# Redesigning a minibinder against a trigger factor C-terminal domain-containing protein

The target was the trigger factor C-terminal domain-containing protein from Candidatus Saccharibacteria bacterium oral taxon 488.

Target sequence: MNNDNTSQVNLDEALITVDQLREMGINLPEQQLQELAAHVQDTINERIGEEAVESLTGEQLEELITMQDSGAPGDQISEWLRTRVPDYEQIVEDNTMIVLGEVVDDIDAIQQPKSEADSE

Starting binder sequence: SEESLLSLVKRLIRLLEKKLKENGADNPIEAFEEVEEIILEEAKDNEDYDILRRVLRILKRKFERIVKFNENNGDSFDVLREFRRFFFFPIV

Computed backbone of the complex, before any changes:
Amino acid sequence: MNNDNTSQVNLDEALITVDQLREMGINLPEQQLQELAAHVQDTINERIGEEAVESLTGEQLEELITMQDSGAPGDQISEWLRTRVPDYEQIVEDNTMIVLGEVVDDIDAIQQPKSEADSE
Amino acid sequence: SEESLLSLVKRLIRLLEKKLKENGADNPIEAFEEVEEIILEEAKDNEDYDILRRVLRILKRKFERIVKFNENNGDSFDVLREFRRFFFFPIV
């Protein structure tokens, strides 16, 4: 029984996996699906970061950039953001759903069997 | 303030992307320095100017490291992607 509902993406795990993409109906070879999952994750993270930093003061932004320059681990930075950004979990959820929805739409357009070579 | 520090940094990134695409990224550090000069001049009266200077120094250092790391990978697009990841989402 496949559960391909993107609304079930766990807020505590914004990690996009090959299995999730496959459950969403994306039919690609394993290597390409791994590359897609990494790209999707990067896109989601970029959107989350862009929205999350909108809530920061200049001093907080400097602190964040300094933590990154110092090599702070990502989970420490996520916890820092969670305590300073109102509705951080909602930002994560909303952007995850937006990006996954866009990916499904884009892939449907690519996987349609009417490409020049396939439809003959 | 009149233009936020975040807005100024976003504009720096946008200008850098444009400059690297137009010029083929032959000298990305020079491109960063040119854009940095534009942003600092525009922001000289901004109340967050001192913070902006400190943030840009950190961002430039990170950009230089990314450029050096990718110097044999051959794609300026990858440099911008890594730089944007540093700024927009510190969680790897």
């Amino acid at each position: 029984m496949n559960n391909d509902n993107t609304s079930q993406v766990n807020l505590d795990e914004a990690l996009i996996t090959v299995d999730q993409l496959r459950e969403m109906g994306i039919n690609l070879p394993e290597q390409q699906l791994q590359e897609l999952a990494a790209h999707v994750q990067d896109t989601i993270n970029e959107r989350i970061g862009e929205e999350a930093v909108e809530s920061l003061t200049g001093e907080q932004l400097e602190e964040l950039i300094t933590m990154q320059d110092s090599g702070a681990p990502g989970d420490q930075i996520s916890e820092w953001l969670r305590t300073r950004v109102p509705d951080y979990e909602q930002i994560v959820e909303d952007n995850t759903m937006i990006v996954l929805g866009e990916v499904v739409d884009d892939i449907d357009a690519i996987q349609q069997p009417k490409s020049e070579a396939d439809s003959e | 303030s009149e233009e936020s520090l975040l807005s100024l940094v976003k504009r720096l990134i946008r200008l850098l992307e444009k400059k690297l695409k137009e010029n083929g990224a032959d000298n990305p550090i020079e491109a960063f320095e040119e854009v940095e000069e534009i942003i600092l001049e525009e922001a000289k009266d901004n109340e967050d100017y001192d913070i902006l200077r400190r943030v840009l120094r950190i961002l430039k250092r990170k950009f230089e490291r990314i450029v050096k790391f990718n110097e044999n990978n051959g794609d300026s697009f990858d440099v911008l992607r890594e730089f944007r990841r540093f700024f927009f989402f510190p969680i790897v």

All structures and outcomes here came from comparing computer predictions of the complex, and none was measured.

## Round 1: Leu59Phe/Phe87His

Leu59Phe/Phe87His greatly reduced predicted binding relative to the starting design, which remained the running best. Phe87, on binder helix 4, had rested against the target's Leu61 and Ile65, while Leu59 on helix 3 had grazed that same isoleucine. The variant could not be placed reliably. A polar histidine may have suited this greasy patch poorly, or the larger ring at 59 may have crowded it.

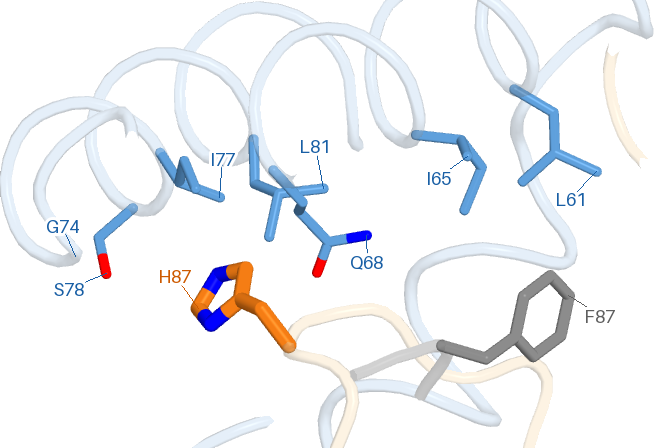
Phe87His near target Leu61, Ile65 and Gln68, overlaid on the earlier pose, with the old side chain gray, the new one orange and target residues blue. The close-ups each come from a single predicted structure, whose polar contacts are dashed; a bond that most other predictions lack is treated as absent in the text.

## Round 2: Arg85Phe/Phe87Met

With Arg85Phe/Phe87Met, predicted binding was essentially unchanged, and the pair was dropped. On binder helix 4, position 85 traded a salt bridge with target Asp42 for simple packing against it. Met87 kept the contact with target Ile65 but not Leu61. Apparently neither the bridge nor an aromatic ring at 87 was essential.

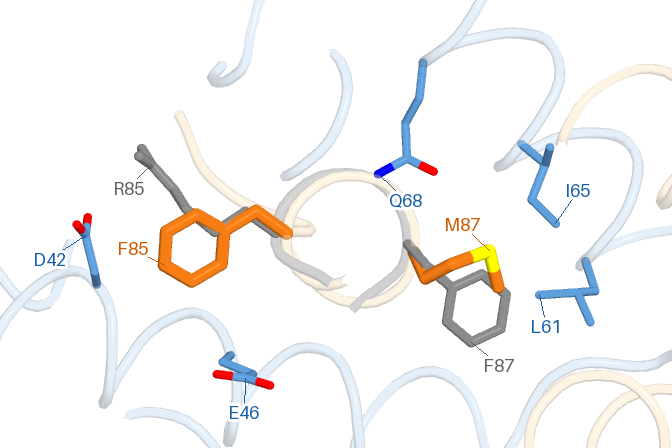
Arg85Phe and Phe87Met beside target Asp42, Leu61 and Ile65.

## Round 3: Val55Arg/Phe87Met

Val55Arg/Phe87Met reduced predicted binding sharply and was discarded. No dependable binding mode emerged. Since Met87 had just been tolerated, suspicion fell on binder position 55 in helix 3, where valine had packed against target Glu62. Arginine complements glutamate in charge, but it may have been too long for the space.

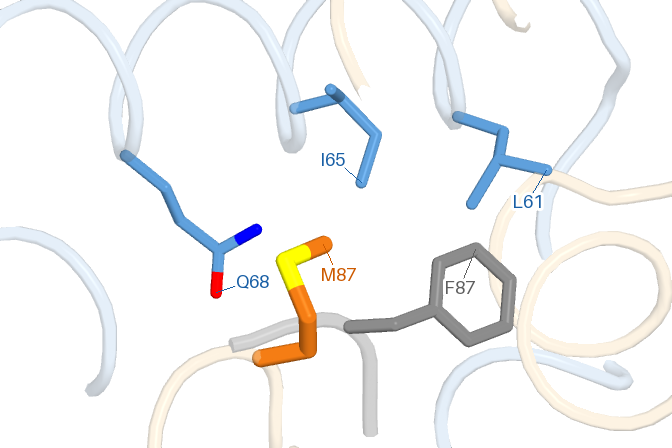
Phe87Met overlaid on the earlier pose, near target Leu61, Ile65 and Gln68.

## Round 4: Lys62Arg/Phe87Leu/Val92Gln

Lys62Arg/Phe87Leu/Val92Gln improved predicted binding and became the running best. On binder helix 3, Lys62 had lacked a steady partner, whereas Arg62 formed a salt bridge with target Asp69. Arginine's broad guanidinium group pairs well with a carboxylate, making this a plausible source of the gain, though it was not tested alone.

Leu87 only brushed target Ile65 and Gln68, and the terminal Gln92, like the valine before it, skimmed target Gly74. Binder Phe89 gained contact with target Glu46, while Arg85 lost its bridge to target Asp42.

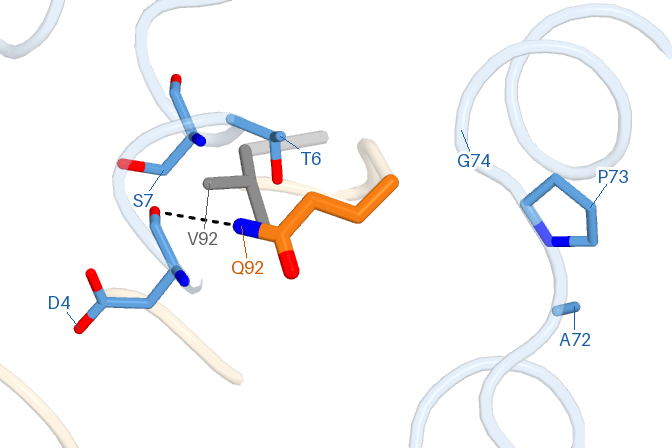
Val92Gln near target Ala72, Pro73 and Gly74, with the old binder overlaid on the new pose.

## Round 5: Leu59Arg/Phe86Val

After Leu59Arg/Phe86Val, predicted binding was heavily reduced and the variant had no trustworthy placement, so it was set aside. Binder Leu59 had packed against target Ile65. Phe86, on helix 4, had covered target Ile65, Gln68 and Asp69, with its backbone hydrogen-bonded to Gln68. Adding a charge and removing a ring probably spoiled this shared hydrophobic contact.

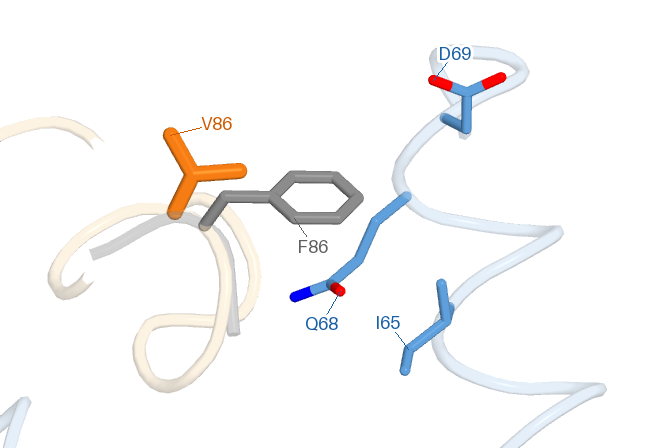
Phe86Val beside target Ile65, Gln68 and Asp69.

## Round 6: Leu59Ile/Phe86Tyr/Ile91Tyr

Predicted binding for Leu59Ile/Phe86Tyr/Ile91Tyr was reduced, and the running best stood. Binder Ile59 made only slight contact with target Ile65, and Tyr86 retained only the packing against target Gln68. In the binder's tail, Tyr91 found no steady partner where isoleucine had met target Leu11. Even conservative replacements seemed to loosen the fit around Ile65.

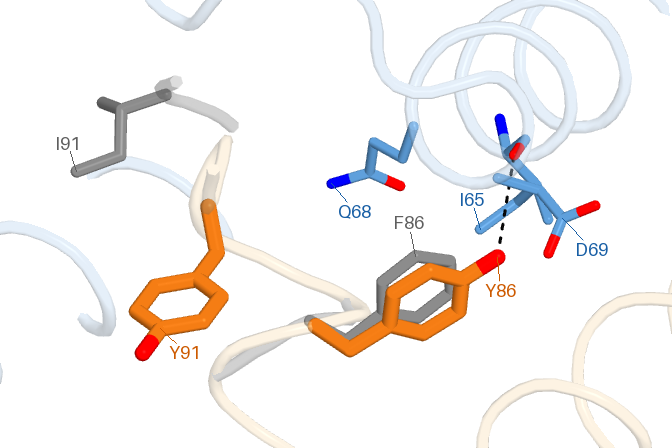
Phe86Tyr and Ile91Tyr, shown with target Ile65, Gln68 and Asp69 and the old binder overlaid on the new pose.

## Round 7: Glu82Arg/Phe86Gln

Glu82Arg/Phe86Gln reduced predicted binding and was not kept. Binder position 82, on helix 4, had no lasting target contact in either form. Gln86 preserved the backbone hydrogen bond to target Gln68 but lost the ring's packing, which likely mattered more. New hydrogen bonds from binder Arg62 to target Gln68 and the Ile65 backbone did not compensate.

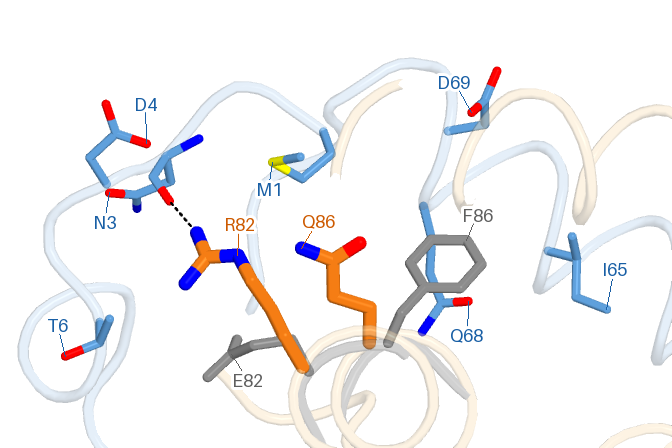
Glu82Arg and Phe86Gln, with nearby target residues including Ile65, Gln68 and Asp69.

## Round 8: Arg65Lys/Leu87Lys

The pair Arg65Lys/Leu87Lys left predicted binding much reduced and was abandoned. On binder helix 3, Lys65 lost arginine's salt bridge to target Asp69. The binder shifted, leaving Lys87 faintly touching target Glu46 and Glu50 instead of Ile65 and Gln68, and binder Phe86 lost its hold on those last two. A charge at the previously hydrophobic position 87 may have driven the rearrangement.

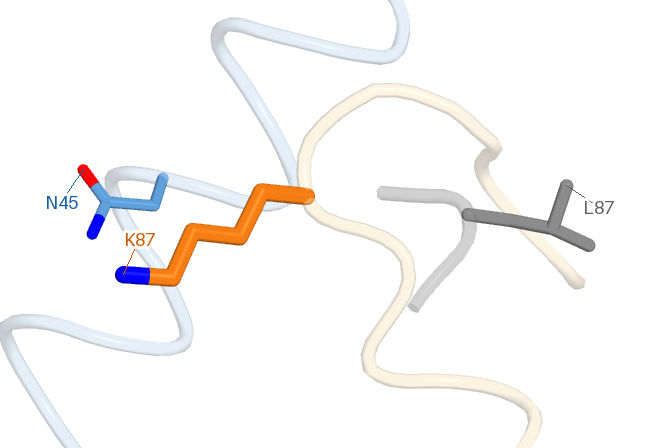
Leu87Lys near target Asn45, with the old binder overlaid on the new pose.

## Round 9: Glu82Leu/Leu87Phe

Under Glu82Leu/Leu87Phe, predicted binding was greatly reduced, with no reliable docking, and the running best stayed. The contacts did not explain this. Binder Glu82 had no steady target partner, Leu87 had only grazed target Ile65 and Gln68, and phenylalanine had occupied position 87 in the starting design.

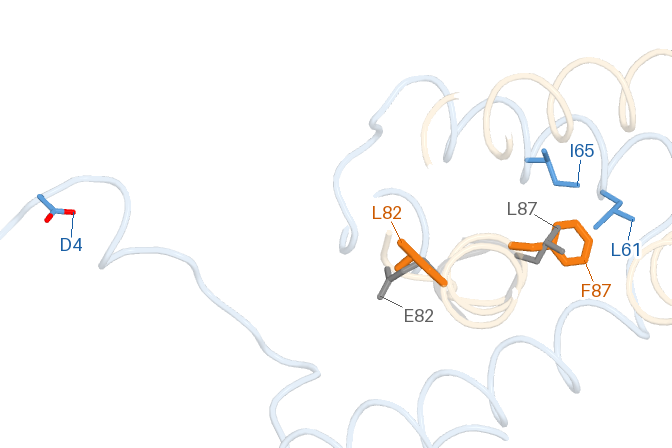
Glu82Leu and Leu87Phe with target Asp4, Leu61 and Ile65.

## Round 10: Val55Arg/Arg61Asn/Phe88Leu

Val55Arg/Arg61Asn/Phe88Leu strongly reduced predicted binding and was rejected. Before the change, binder Val55 had lain against target Glu62, Arg61 on helix 3 had paired with target Asp69, and Phe88 on helix 4 had covered target Glu50 and Val53. Afterward, no convincing placement remained. Arg55 was again suspect, but the lost charge or smaller side chain elsewhere could have contributed.

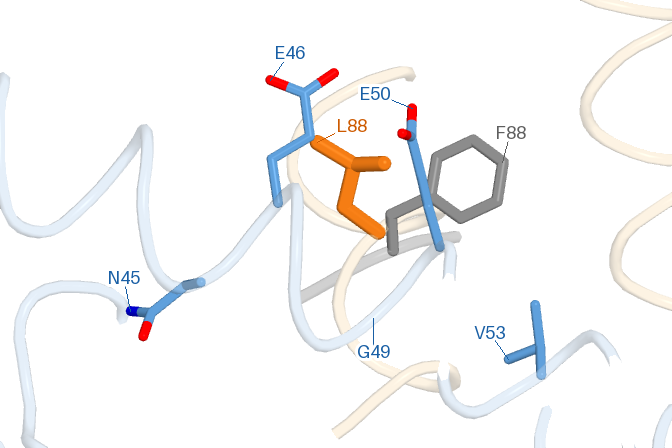
Phe88Leu overlaid on the earlier pose, near target Glu46, Gly49, Glu50 and Val53.

## Round 11: Glu82Asn/Phe89Asn

Glu82Asn/Phe89Asn left predicted binding about the same and was not adopted. Binder position 82 still had no steady contact. In the tail, Asn89 kept phenylalanine's contacts with target Asn45 and Glu46 but lost Asp42, which binder Arg85 bridged again. This polar stretch of the target seemed to have little need for an aromatic partner.

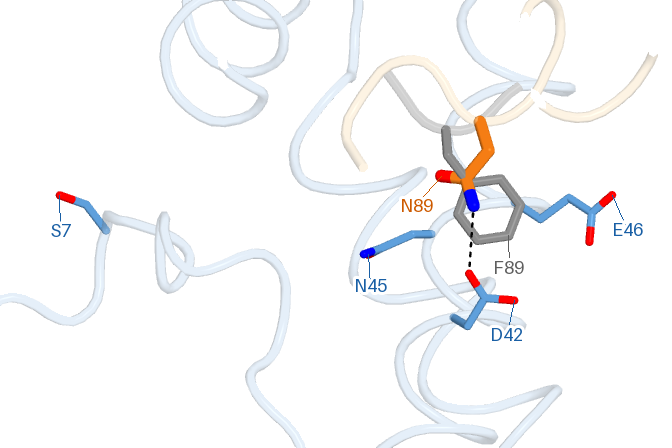
Phe89Asn beside target Asp42, Asn45 and Glu46.

## Round 12: Leu6Ala/Lys10Leu

With Leu6Ala/Lys10Leu, both on binder helix 1, predicted binding improved, giving a new running best. Ala6 still met target Val53 and Glu54 but no longer reached Leu61. Leu10 gave up lysine's salt bridge with target Glu54 and packed against Glu50 and Glu54, whose side chains have nonpolar stems.

Binder Arg14 gained a salt bridge to target Glu50, Arg85 regained one to Asp42, and Arg62 hydrogen-bonded to the target's Asp69 backbone. Helix 1 may have settled more favorably, outweighing losses that included binder Phe86's backbone bond to target Gln68.

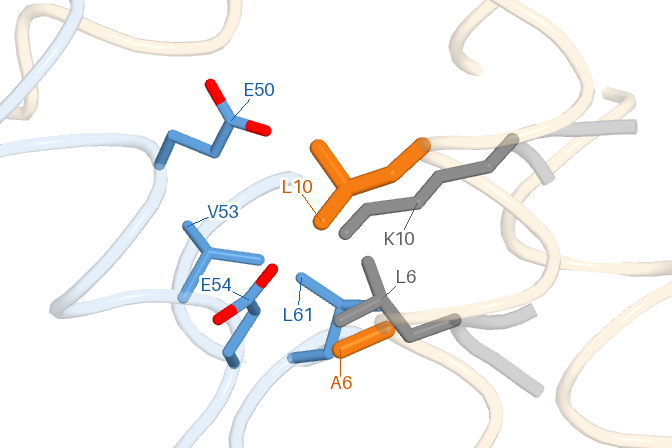
Leu6Ala and Lys10Leu facing target Glu50, Val53, Glu54 and Leu61.

## Round 13: Glu64Met/Arg65Tyr

Glu64Met/Arg65Tyr made no real difference to predicted binding and was not carried forward. Neither new side chain on binder helix 3 held a target contact. The binder shifted, and positions 62 and 65 both lost their bridges to target Asp69, while Arg84 gained one to target Glu50. Arg65 thus looked dispensable, pointing toward Lys87 as the larger problem in round 8.

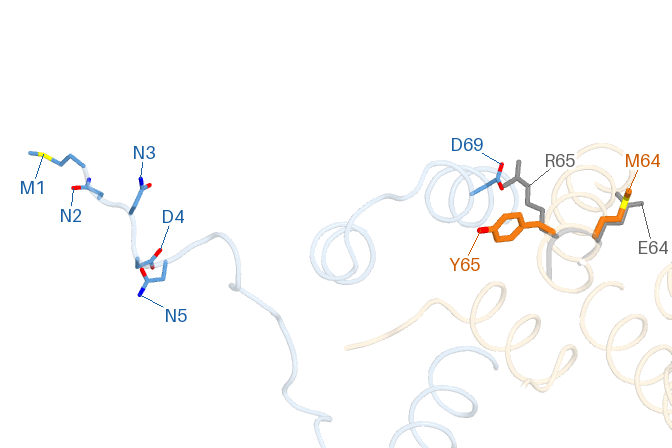
Glu64Met and Arg65Tyr with target Asp69 and the target's N-terminal residues Met1 to Asn5.

## Round 14: Leu10Phe/Phe89Tyr/Ile91Ala

For Leu10Phe/Phe89Tyr/Ile91Ala, predicted binding was effectively unchanged, so the running best remained. Binder Phe10 added contact with target Val53, Tyr89 hydrogen-bonded to target Asn45 while leaving Glu46, and Ala91 skimmed target Ile77 and Ser78 much as isoleucine had. Binder Arg14 lost its bridge to target Glu50, perhaps offsetting the gains.

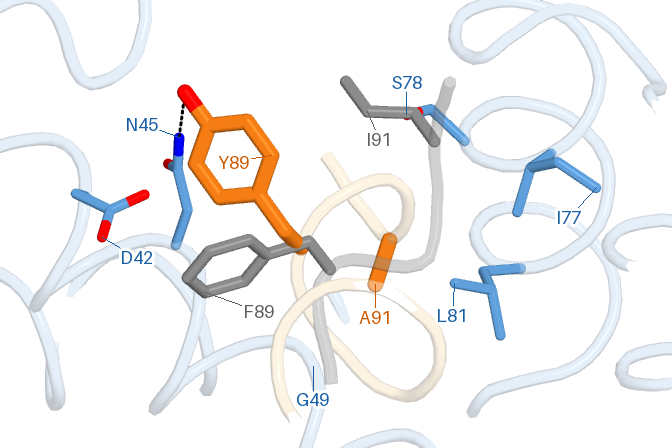
Phe89Tyr and Ile91Ala near target Asp42, Asn45, Ile77 and Ser78, with the old binder overlaid on the new pose.

## Round 15: Leu10Ala/Ile58Val/Arg62Gln

Leu10Ala/Ile58Val/Arg62Gln reduced predicted binding and was dropped. Binder Ala10 no longer reached target Glu50 and Glu54, and neutral Gln62 only brushed target Asp69, losing arginine's salt bridge and hydrogen bond. Val58, on helix 3, retained isoleucine's contacts with target Ile65 and Asp69, so the other two replacements were the likelier causes.

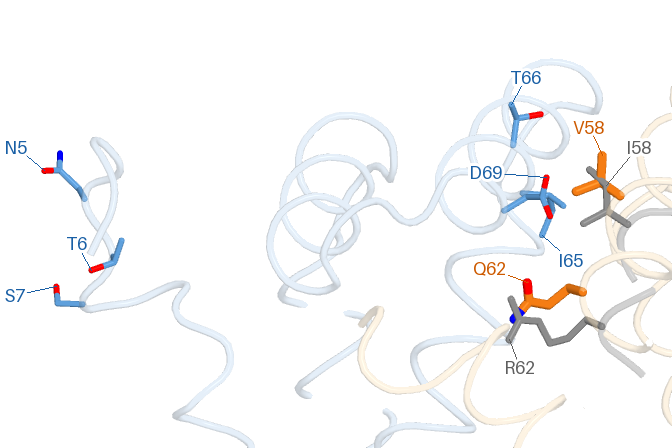
Ile58Val and Arg62Gln near target Ile65, Thr66 and Asp69.

## Round 16: Ile91Thr/Gln92Leu

Ile91Thr/Gln92Leu left predicted binding roughly where it was, and neither replacement was kept. The binder's two terminal residues lost their light contacts with target Ile77, Ser78 and the stretch from Gly71 to Gly74. The binder shifted, with Phe89 leaving the target and Arg84 packing against target Glu46. The lost contacts had presumably contributed little.

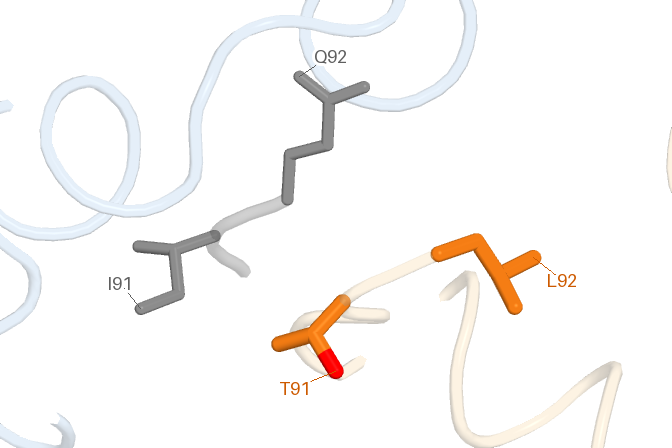
Ile91Thr and Gln92Leu, with the old binder overlaid on the new pose and no target residue close enough to draw.

## Round 17: Leu5Val/Ile91Pro

Leu5Val/Ile91Pro improved predicted binding and took over as the running best. On binder helix 1, Val5 packed against target Gly58 as leucine had. Pro91 replaced isoleucine's glancing contacts with packing on target Gly74 and a backbone hydrogen bond to target Ser78. Proline restricts the backbone and may have steadied the tail, although Val5 could have shared the credit.

The binder also shifted. Its Val55 reached target Ile65, its Arg84 bridged target Glu50, and its Phe86 recovered the backbone bond to target Gln68.

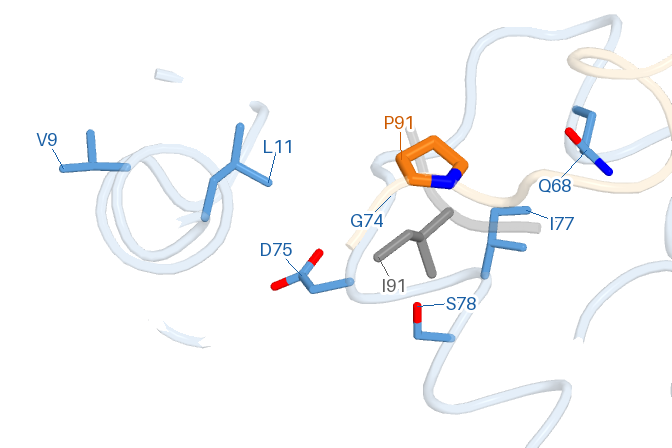
Ile91Pro near target Gly74, Ile77 and Ser78.

## Round 18: Ile38Glu/Phe89Gly

After Ile38Glu/Phe89Gly, predicted binding was practically unchanged, and the running best was retained. Position 38, on binder helix 2, had no steady target contact before or after. Gly89 lost phenylalanine's contact with target Asn45, but binder Pro90 picked it up, again suggesting that the ring at 89 was expendable.

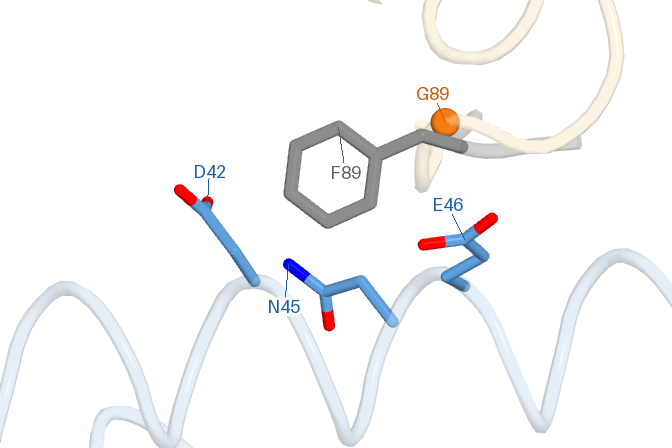
Phe89Gly beside target Asp42, Asn45 and Glu46.

## The final design

The best design came from round 17 and carried Leu5Val/Leu6Ala/Lys10Leu/Lys62Arg/Phe87Leu/Ile91Pro/Val92Gln. Its predicted binding was greatly improved over the start, and its interface was modelled with confidence.

Final binder sequence: SEESVASLVLRLIRLLEKKLKENGADNPIEAFEEVEEIILEEAKDNEDYDILRRVLRILKRRFERIVKFNENNGDSFDVLREFRRFLFFPPQ

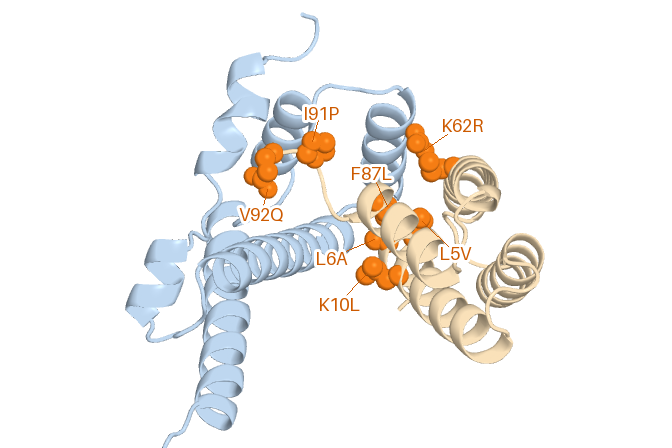
The whole final complex, with the target pale blue, the binder pale orange and the side chains that differ from the start as orange spheres.

## What this target wants from a binder

The predictions favored a hydrophobic center around target Ile65 and Gln68, built from binder Val55, Ile58, Leu59 and Phe86. Every variant that altered position 55, 59 or 86 had reduced predicted binding, though each carried other replacements too. Leucine or methionine could serve at neighboring position 87, while histidine and lysine appeared only alongside large losses.

Around that center, the models favored arginines facing the target's acids. Binder Arg54 met target Glu62; Arg61, Arg62 and Arg65 met target Asp69; and Arg14, Arg81 and Arg84 served target Asp42, Glu46 and Glu50. Some bridges were expendable, and charge was not always preferred. Near target Glu50, Val53 and Glu54, the favored arrangement had a small residue at binder position 6 and leucine or phenylalanine at 10, with Phe88 close by.

In the binder's tail, the predictions favored prolines at 90 and 91, lying against target Gly74, Ile77, Ser78 and Leu81, while position 89 accepted very different side chains. They argued chiefly against putting charge into the hydrophobic center at binder positions 55, 59 or 87, or disturbing the Phe86 ring.